Mutating a nanobody against a DUF2087 domain-containing protein

The target is a DUF2087 domain-containing protein from Dermacoccaceae, and the sequence used here may be just one domain of it.

Target sequence: MTTPLERIVRREPRLATFVHDGRLTRIPRRPAVAAKLYAATAAELTPEVTMSETEINNLLRPIWSDVSTLRRALVDHGHLRRSADGSRYERSDSTGG

The binder is a nanobody (VHH) of 117 residues, with this starting sequence: QVQLQESGGGLVQPGGSLRLSCAASGSISGISTMGWYRQAPGKQRELVAAILIGGSANYADSVKGRFTISRDNAKNTVYLQMNSLKPEDTAVYYCTAREFFSLDKYWGQGTQVTVSS

A model of the two together, with the target as the first chain:
């Protein structure tokens, strides 16, 4: 079984330079490269599925250990929408239309 | 509530093309997915194509390479470009929309597409 990070790098080979021993060593500092990481990460999420914060954290943990930072980045970049009460998340892919 | 209005259906010869449009109106700030289903006589309604607000799309295998879904978020309108039409594409085509965090879809009234002589 391929890991989520392996699938992410397959989608975006440029990210391979940030992966060592099957682990992401850092979030890319360049915004354009970080944006590619976020888009490739979001592609791992099933469309039209509503997730609790715990469920989304469990899906992101294999990708990056600071799950709250990654989750917030996905929301800020429009890949994930957070419900008004903050309890639910869903894939949106709303970046740049 | 969201209202959906389809247009662009009609009669076309095999190998021809049609472009379906569907405009959403009403309380539309929370639409996550728009799409098209179709139903031929005596068959179950089936997904044709769906598109997320950010442009990610998926298609039924029977239409891949021939149909293209697109979306204009400023106009709250979804389009289905249907090329290389075949008699088996004959059906009523329904526009759909789904709000974020909803289990249900809104449905249009449907538009007839007939591919024949």
């Amino acid at each position: 079984m391929t890991t989520p990070l392996e699938r992410i790098v397959r989608r975006e080979p440029r990210l391979a330079t940030f992966v060592h021993d099957g682990r992401l060593t850092r979030i890319p500092r360049r915004p354009a490269v970080a944006a590619k990481l976020y888009a490739a990460t979001a592609a791992e999420l099933t469309p039209e599925v509503t997730m609790s914060e715990t469920e989304i954290n469990n899906l992101l943990r294999p990708i990056w250990s600071d799950v709250s930072t990654l989750r917030r980045a996905l929301v800020d970049h429009g890949h994930l929408r957070r419900s008004a009460d903050g309890s639910r998340y869903e894939r949106s892919d709303s970046t740049g239309g | 509530q969201v209202q959906l209005q389809e247009s662009g259906g009609g009669l076309v010869q095999p190998g021809g093309s049609l472009r379906l449009s569907c405009a959403a109106s009403g309380s539309i700030s929370g639409i996550s997915t728009m799409g098209w289903y179709r139903q031929a006589p005596g068959k179950q309604r089936e997904l044709v194509a769906a598109i997320l607000i950010g442009g990610s799309a998926n298609y039924a295998d029977s239409v891949k390479g021939r149909f293209t879904i697109s979306r204009d978020n400023a106009k709250n309108t979804v389009y289905l470009q249907m090329n290389s039409l075949k008699p088996e594409d004959t059906a009523v085509y329904y526009c759909t929309a789904r709000e974020f965090f909803s289990l249900d879809k809104y449905w249009g009234q449907g538009t007839q597409v007939t591919v024949s002589s």

Numbering runs sequentially along each chain and follows no antibody scheme. The site on the target combines strand residues (Arg81, Arg82, Tyr89, Glu90 and Arg91) with loop residues (Pro47, Glu48, Thr50, Ser83, Arg88, Ser92 and Asp93). All structures and binding effects described here are computed, not measured. Each design adds one nanobody mutation to the incumbent, the best design so far, and is compared with it.

1. A50L, in CDR2, is predicted to bind much more tightly than the starting design. Ala50 makes no steady contact with the target, whereas leucine reaches the target's Glu48 and rests against it. Glutamate has a nonpolar stem beneath its charged tip, so the larger side chain probably fills a gap with useful packing. This design becomes the incumbent.

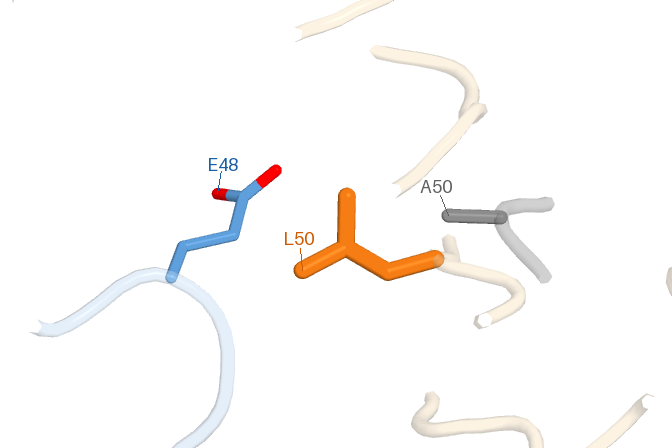
A50L beside the target's Glu48, with the old side chain gray, the new one orange and target residues blue. Dashes in these pictures mark polar contacts in a single prediction; the text follows the consensus of the predictions, so the two can differ.

2. With G54A, in CDR2, predicted affinity decreases sharply. The backbone of Gly54 hydrogen-bonds to the backbones of the target's Asp93 and Gly97, but the alanine variant cannot be placed reliably on the target. The added methyl group may disturb that close approach, though the contacts do not establish a cause. Gly54 stays.

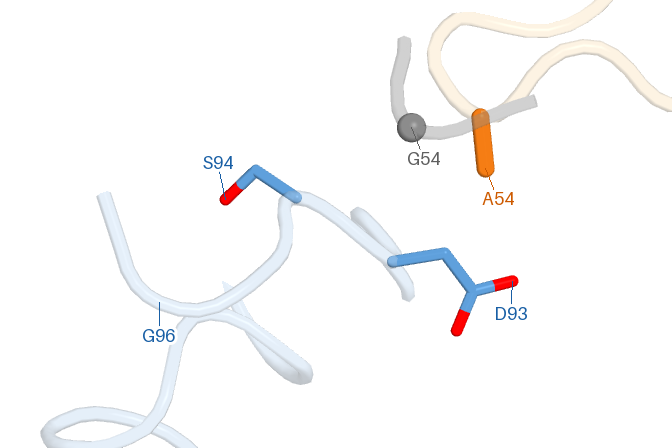
G54A with the target's Asp93, Ser94 and Gly96.

3. S102A, in CDR3, is predicted to be helpful. Neither serine nor alanine touches the target steadily, and the nanobody's nearby Phe100 actually loses its packing against the target's Glu90. The contacts therefore do not explain the gain, which might come from the loop's own shape. The incumbent now carries A50L and S102A.

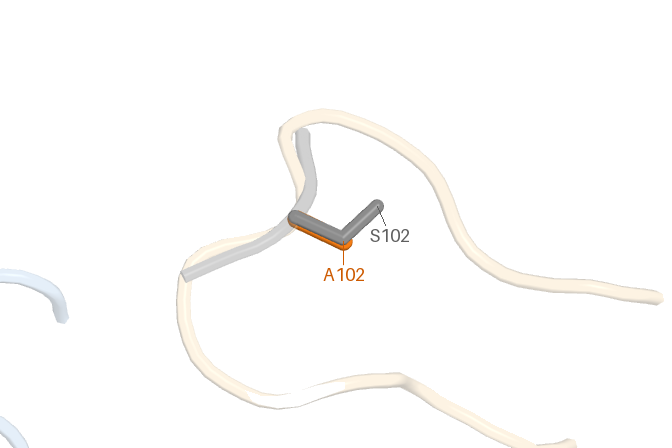
S102A, with no target residue near enough to be drawn.

4. G55R, in CDR2, leaves predicted affinity about unchanged. Gly55 only grazes the target's Asp93. Arg55 hydrogen-bonds to it through the backbone, and the nanobody's Leu52 gains contact with the target's Ser92. No salt bridge appears, so the new positive charge seems to go unused. The mutation is not kept.

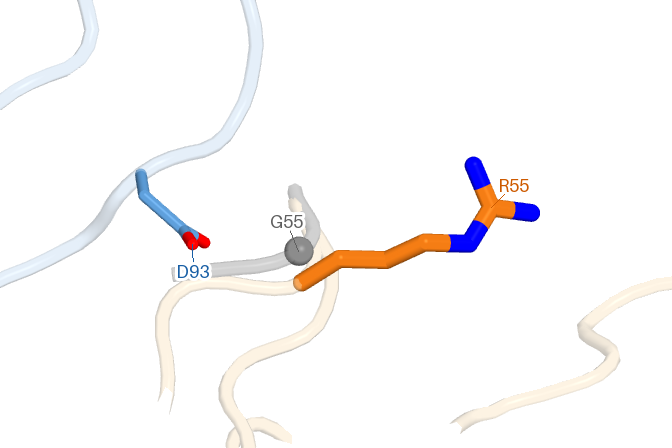
G55R next to the target's Asp93.

5. F100H, in CDR3, comes out far behind in the prediction. Phe100 lies against the target's Arg81 and Ser92, while the histidine variant has no dependable binding position. Histidine's ring is smaller and more polar, and may be a poorer partner for the arginine's long stem and flat tip. The incumbent stands.

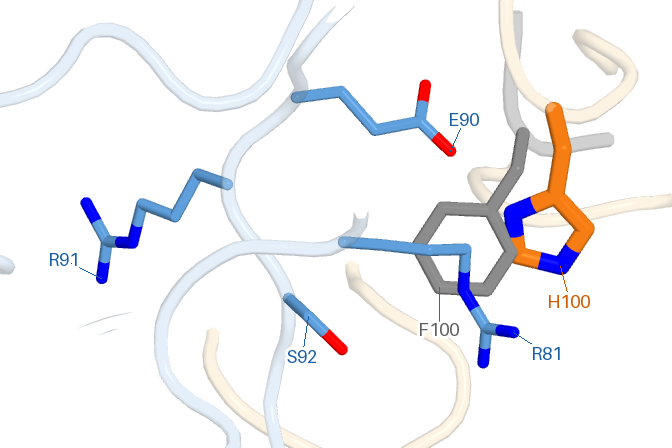
F100H among the target's Arg81, Glu90, Arg91 and Ser92.

6. K105R, in CDR3, is predicted to be harmless but brings no advantage. Lysine and arginine both form a salt bridge with the target's Glu48, and the nanobody's Leu52 adds contact with the target's Ser92. Either positive side chain appears to serve here, and the incumbent keeps Lys105.

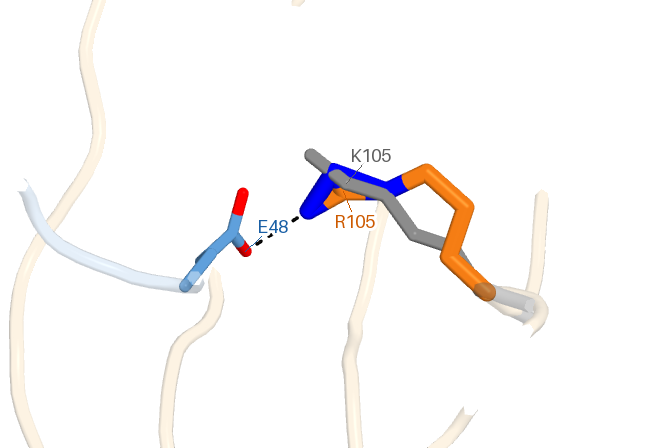
K105R with the target's Glu48.

7. I53V, in CDR2, comes out level with the incumbent in the prediction. Ile53 merely brushes the target's Asp93, and Val53 makes a backbone hydrogen bond to it. The nanobody's Leu52 again picks up the target's Ser92. Isoleucine's extra carbon evidently adds little at the interface, but the mutation offers no gain and is set aside.

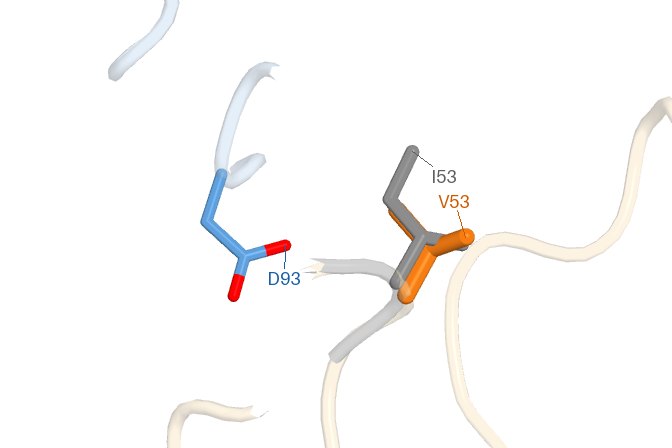
I53V beside the target's Asp93.

8. R98D, in CDR3, is predicted to be very harmful. Arg98 lies along the target's Glu48, hydrogen-bonds to its Thr50 and forms a salt bridge with its Glu90. With aspartate, no trustworthy complex emerges. A short, negative side chain would give up the salt bridge and probably be repelled by both glutamates. Arg98 is retained.

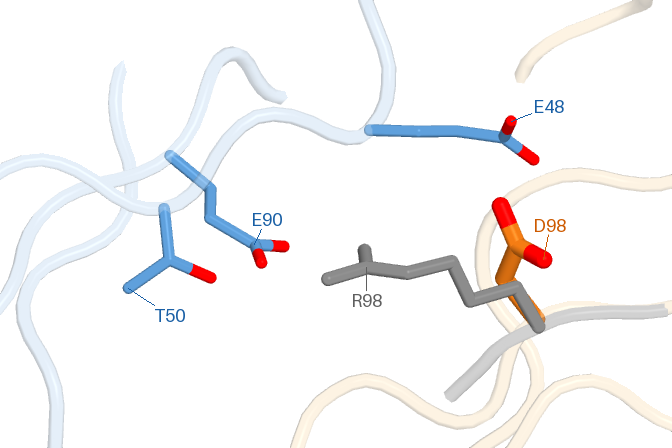
R98D, laid onto the earlier design's pose, with the target's Glu48, Thr50 and Glu90.

9. Predicted affinity decreases steeply with F101W, in CDR3. Phe101 nestles among the target's Arg81, Arg82, Ser83, Arg88, Tyr89 and Glu90, and also makes a backbone hydrogen bond to Glu90. The tryptophan variant's placement is uncertain. Although it remains aromatic, its larger double ring may not fit a space that suits phenylalanine. The mutation is dropped.

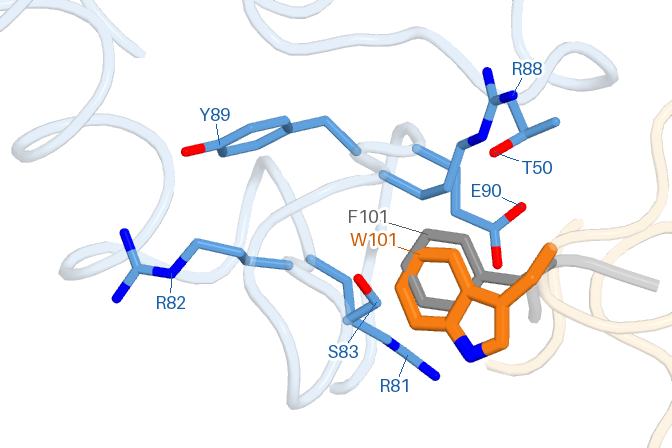
F101W amid target residues including Arg81, Ser83, Tyr89 and Glu90.

10. The F100T design is predicted to bind far more weakly. Threonine removes the ring that meets the target's Arg81 and Ser92, and the model cannot settle on a convincing complex. Together with the histidine result, this suggests that the position needs a broad nonpolar surface. Phe100 stays.

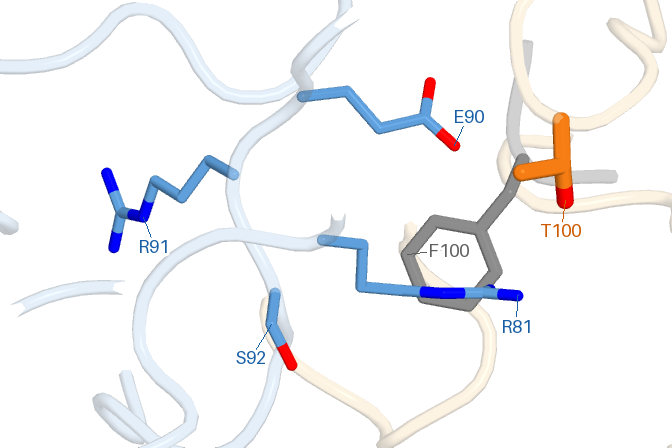
F100T with the target's Arg81, Glu90, Arg91 and Ser92.

11. T33A, in CDR1, falls well behind in the prediction. Thr33 both touches the target's Glu48 and hydrogen-bonds to it, whereas the alanine variant finds no reliable position. Alanine lacks threonine's hydroxyl and is also smaller, so the loss could reflect the hydrogen bond, the packing or both. The incumbent is unchanged.

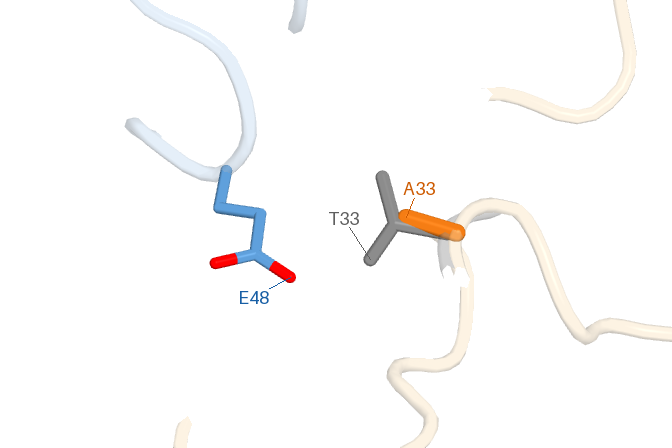
T33A, laid onto the earlier design's pose, beside the target's Glu48.

12. For G55A, predicted affinity holds roughly steady. Like arginine before it, alanine turns a glancing contact with the target's Asp93 into a backbone hydrogen bond. The nanobody's Leu52 and Ser56 also gain packing against the target's Ser92 and Asp93, respectively. Position 55 seems to accept small and large side chains without profiting from either, so glycine remains.

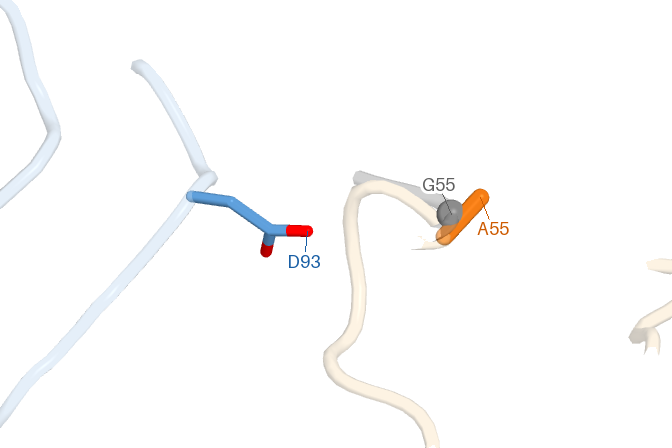
G55A next to the target's Asp93.

13. G54D is predicted to be strongly harmful. In the incumbent, Gly54 shares a backbone hydrogen bond with the target's Asp93, but the aspartate variant cannot be positioned with confidence. Repulsion between the two aspartates may contribute, although charge cannot account for the similar result with alanine. The mutation is discarded.

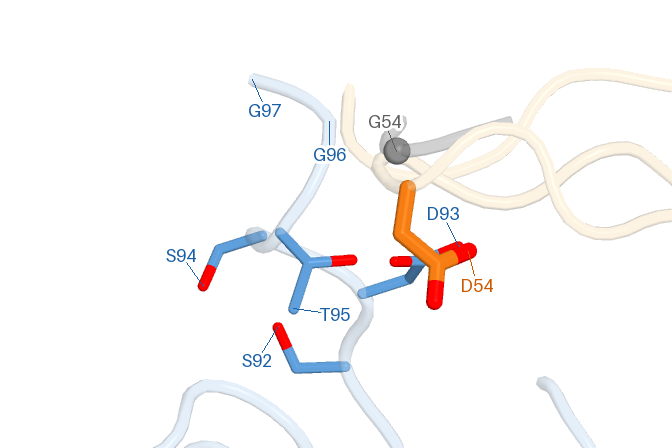
G54D, laid onto the earlier design's pose, with the target's Ser92 through Gly97.

14. F101M is predicted to bind more weakly. Methionine keeps the backbone hydrogen bond to the target's Glu90 and the packing against Ser83, Arg88, Tyr89 and Glu90, but it trades the target's Arg81 and Arg82 for Thr50. The nanobody's Phe100 loses the target's Ser92, while its Leu52 and Ser56 gain contact with Ser92 and Asp93, respectively. A flexible chain apparently replaces the flat ring only in part, and Phe101 is kept.

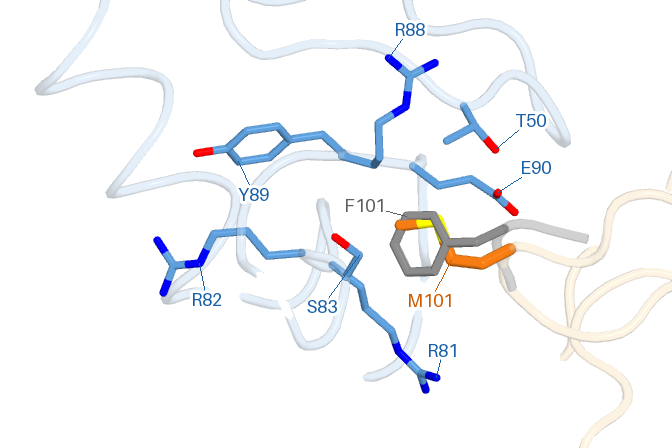
F101M among target residues including Thr50, Arg81, Arg82 and Glu90.

15. With F101L, predicted affinity decreases greatly. No credible arrangement replaces the one in which phenylalanine spans the target's strands from Arg81 to Glu90. Leucine is hydrophobic too, but it is branched and lacks both the ring's flat face and methionine's reach, so shape probably matters as well. The incumbent stands.

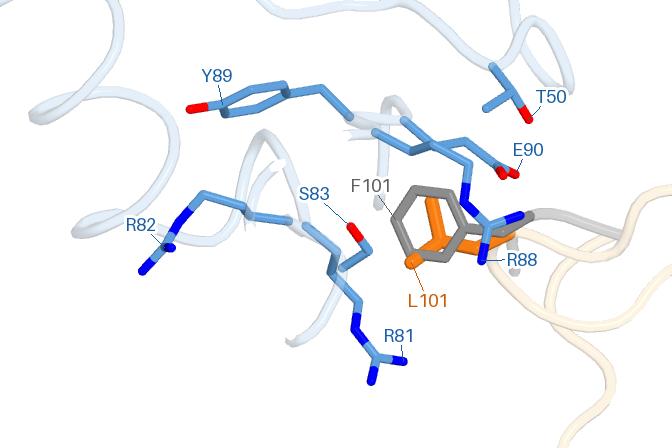
F101L with target residues including Arg81, Ser83, Tyr89 and Glu90.

16. G54L is predicted to be harmless, coming out about even with the incumbent. Leu54 keeps a backbone hydrogen bond to the target's Asp93 and leans against Asp93 and Ser94. The nanobody's Asn58 gains a hydrogen bond to the target's Arg91, and its Leu52 and Ser56 add packing against the target's Ser92 and Asp93, respectively. Simple lack of room thus cannot explain the alanine and aspartate results. Leucine's new contacts may offset a cost of losing glycine, but with no net gain it is not adopted.

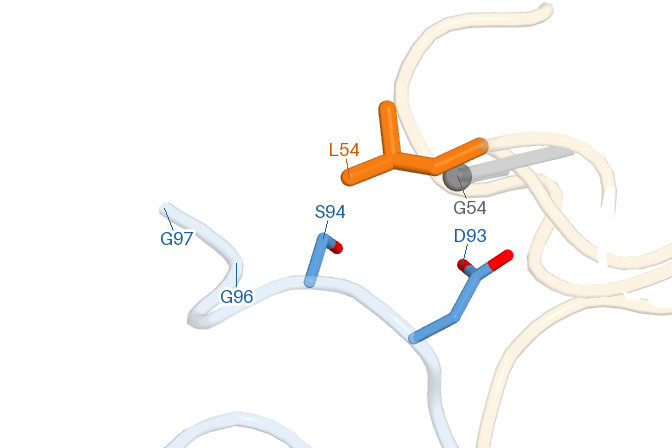
G54L beside the target's Asp93, Ser94, Gly96 and Gly97.

17. R98Q comes out a long way behind in the prediction, with no dependable placement on the target. Glutamine can donate hydrogen bonds, but it is shorter than arginine and cannot form the salt bridge to the target's Glu90. Since a neutral residue fares badly as well as an acidic one, arginine's positive charge, its reach or both seem to be needed. Arg98 stays.

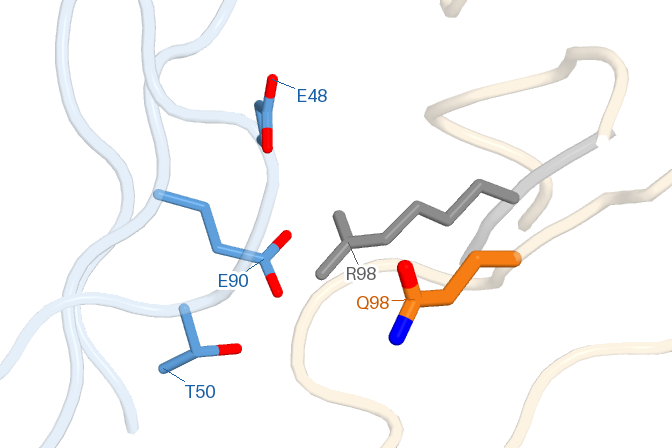
R98Q with the target's Glu48, Thr50 and Glu90.

18. F101T is predicted to be highly harmful. Small, polar threonine would leave empty much of the space that phenylalanine fills between the target's Arg81, Tyr89 and their neighbors, and the modelled complex becomes unreliable. Larger, smaller and more flexible replacements all trail phenylalanine, which suggests a close match of shape. The mutation is not carried forward.

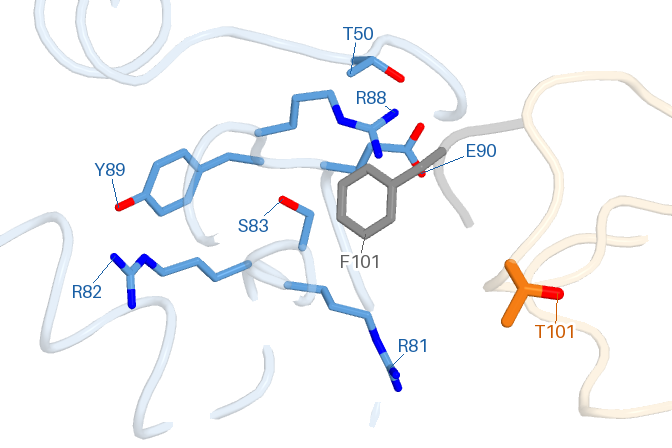
F101T, laid onto the earlier design's pose, with target residues including Arg81, Tyr89 and Glu90.

The best design overall carries A50L and S102A. It is predicted to bind much more tightly than the starting design, with moderate confidence in the modelled interface.

Final sequence: QVQLQESGGGLVQPGGSLRLSCAASGSISGISTMGWYRQAPGKQRELVALILIGGSANYADSVKGRFTISRDNAKNTVYLQMNSLKPEDTAVYYCTAREFFALDKYWGQGTQVTVSS

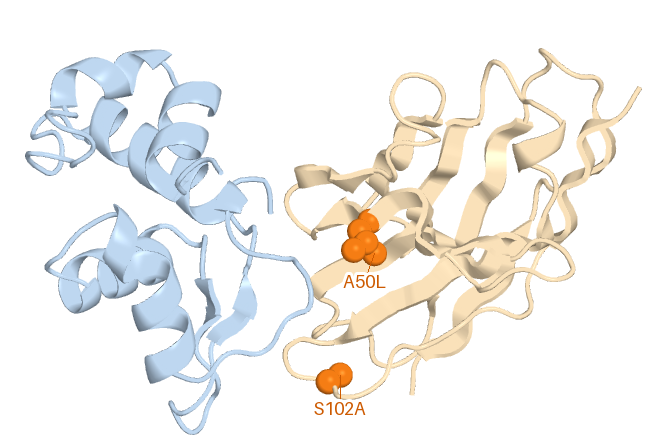
The whole final complex, with the target pale blue, the nanobody pale orange and the side chains changed by A50L and S102A as orange spheres.

Against this target, the predictions favor phenylalanine at nanobody positions 100 and 101, the first against the target's Arg81 and Ser92 and the second across its strands. They favor arginine at 98, reaching the target's Thr50 and Glu90. Around the target's Glu48, they favor threonine at 33 for hydrogen bonding and packing, and leucine at 50 for added nonpolar contact, while lysine and arginine serve equally at 105. Alanine is preferred to serine at 102, for reasons the contacts do not reveal.

Near the target's Asp93, glycine or leucine suits nanobody position 54, and the changes tried at 53 and 55 make little difference, so extra modelled contacts alone do not signal a better design. The predictions argue against alanine or aspartate at 54, alanine at 33, an acidic or neutral replacement for Arg98, smaller polar residues at 100, and any of the tested departures from phenylalanine's size and shape at 101.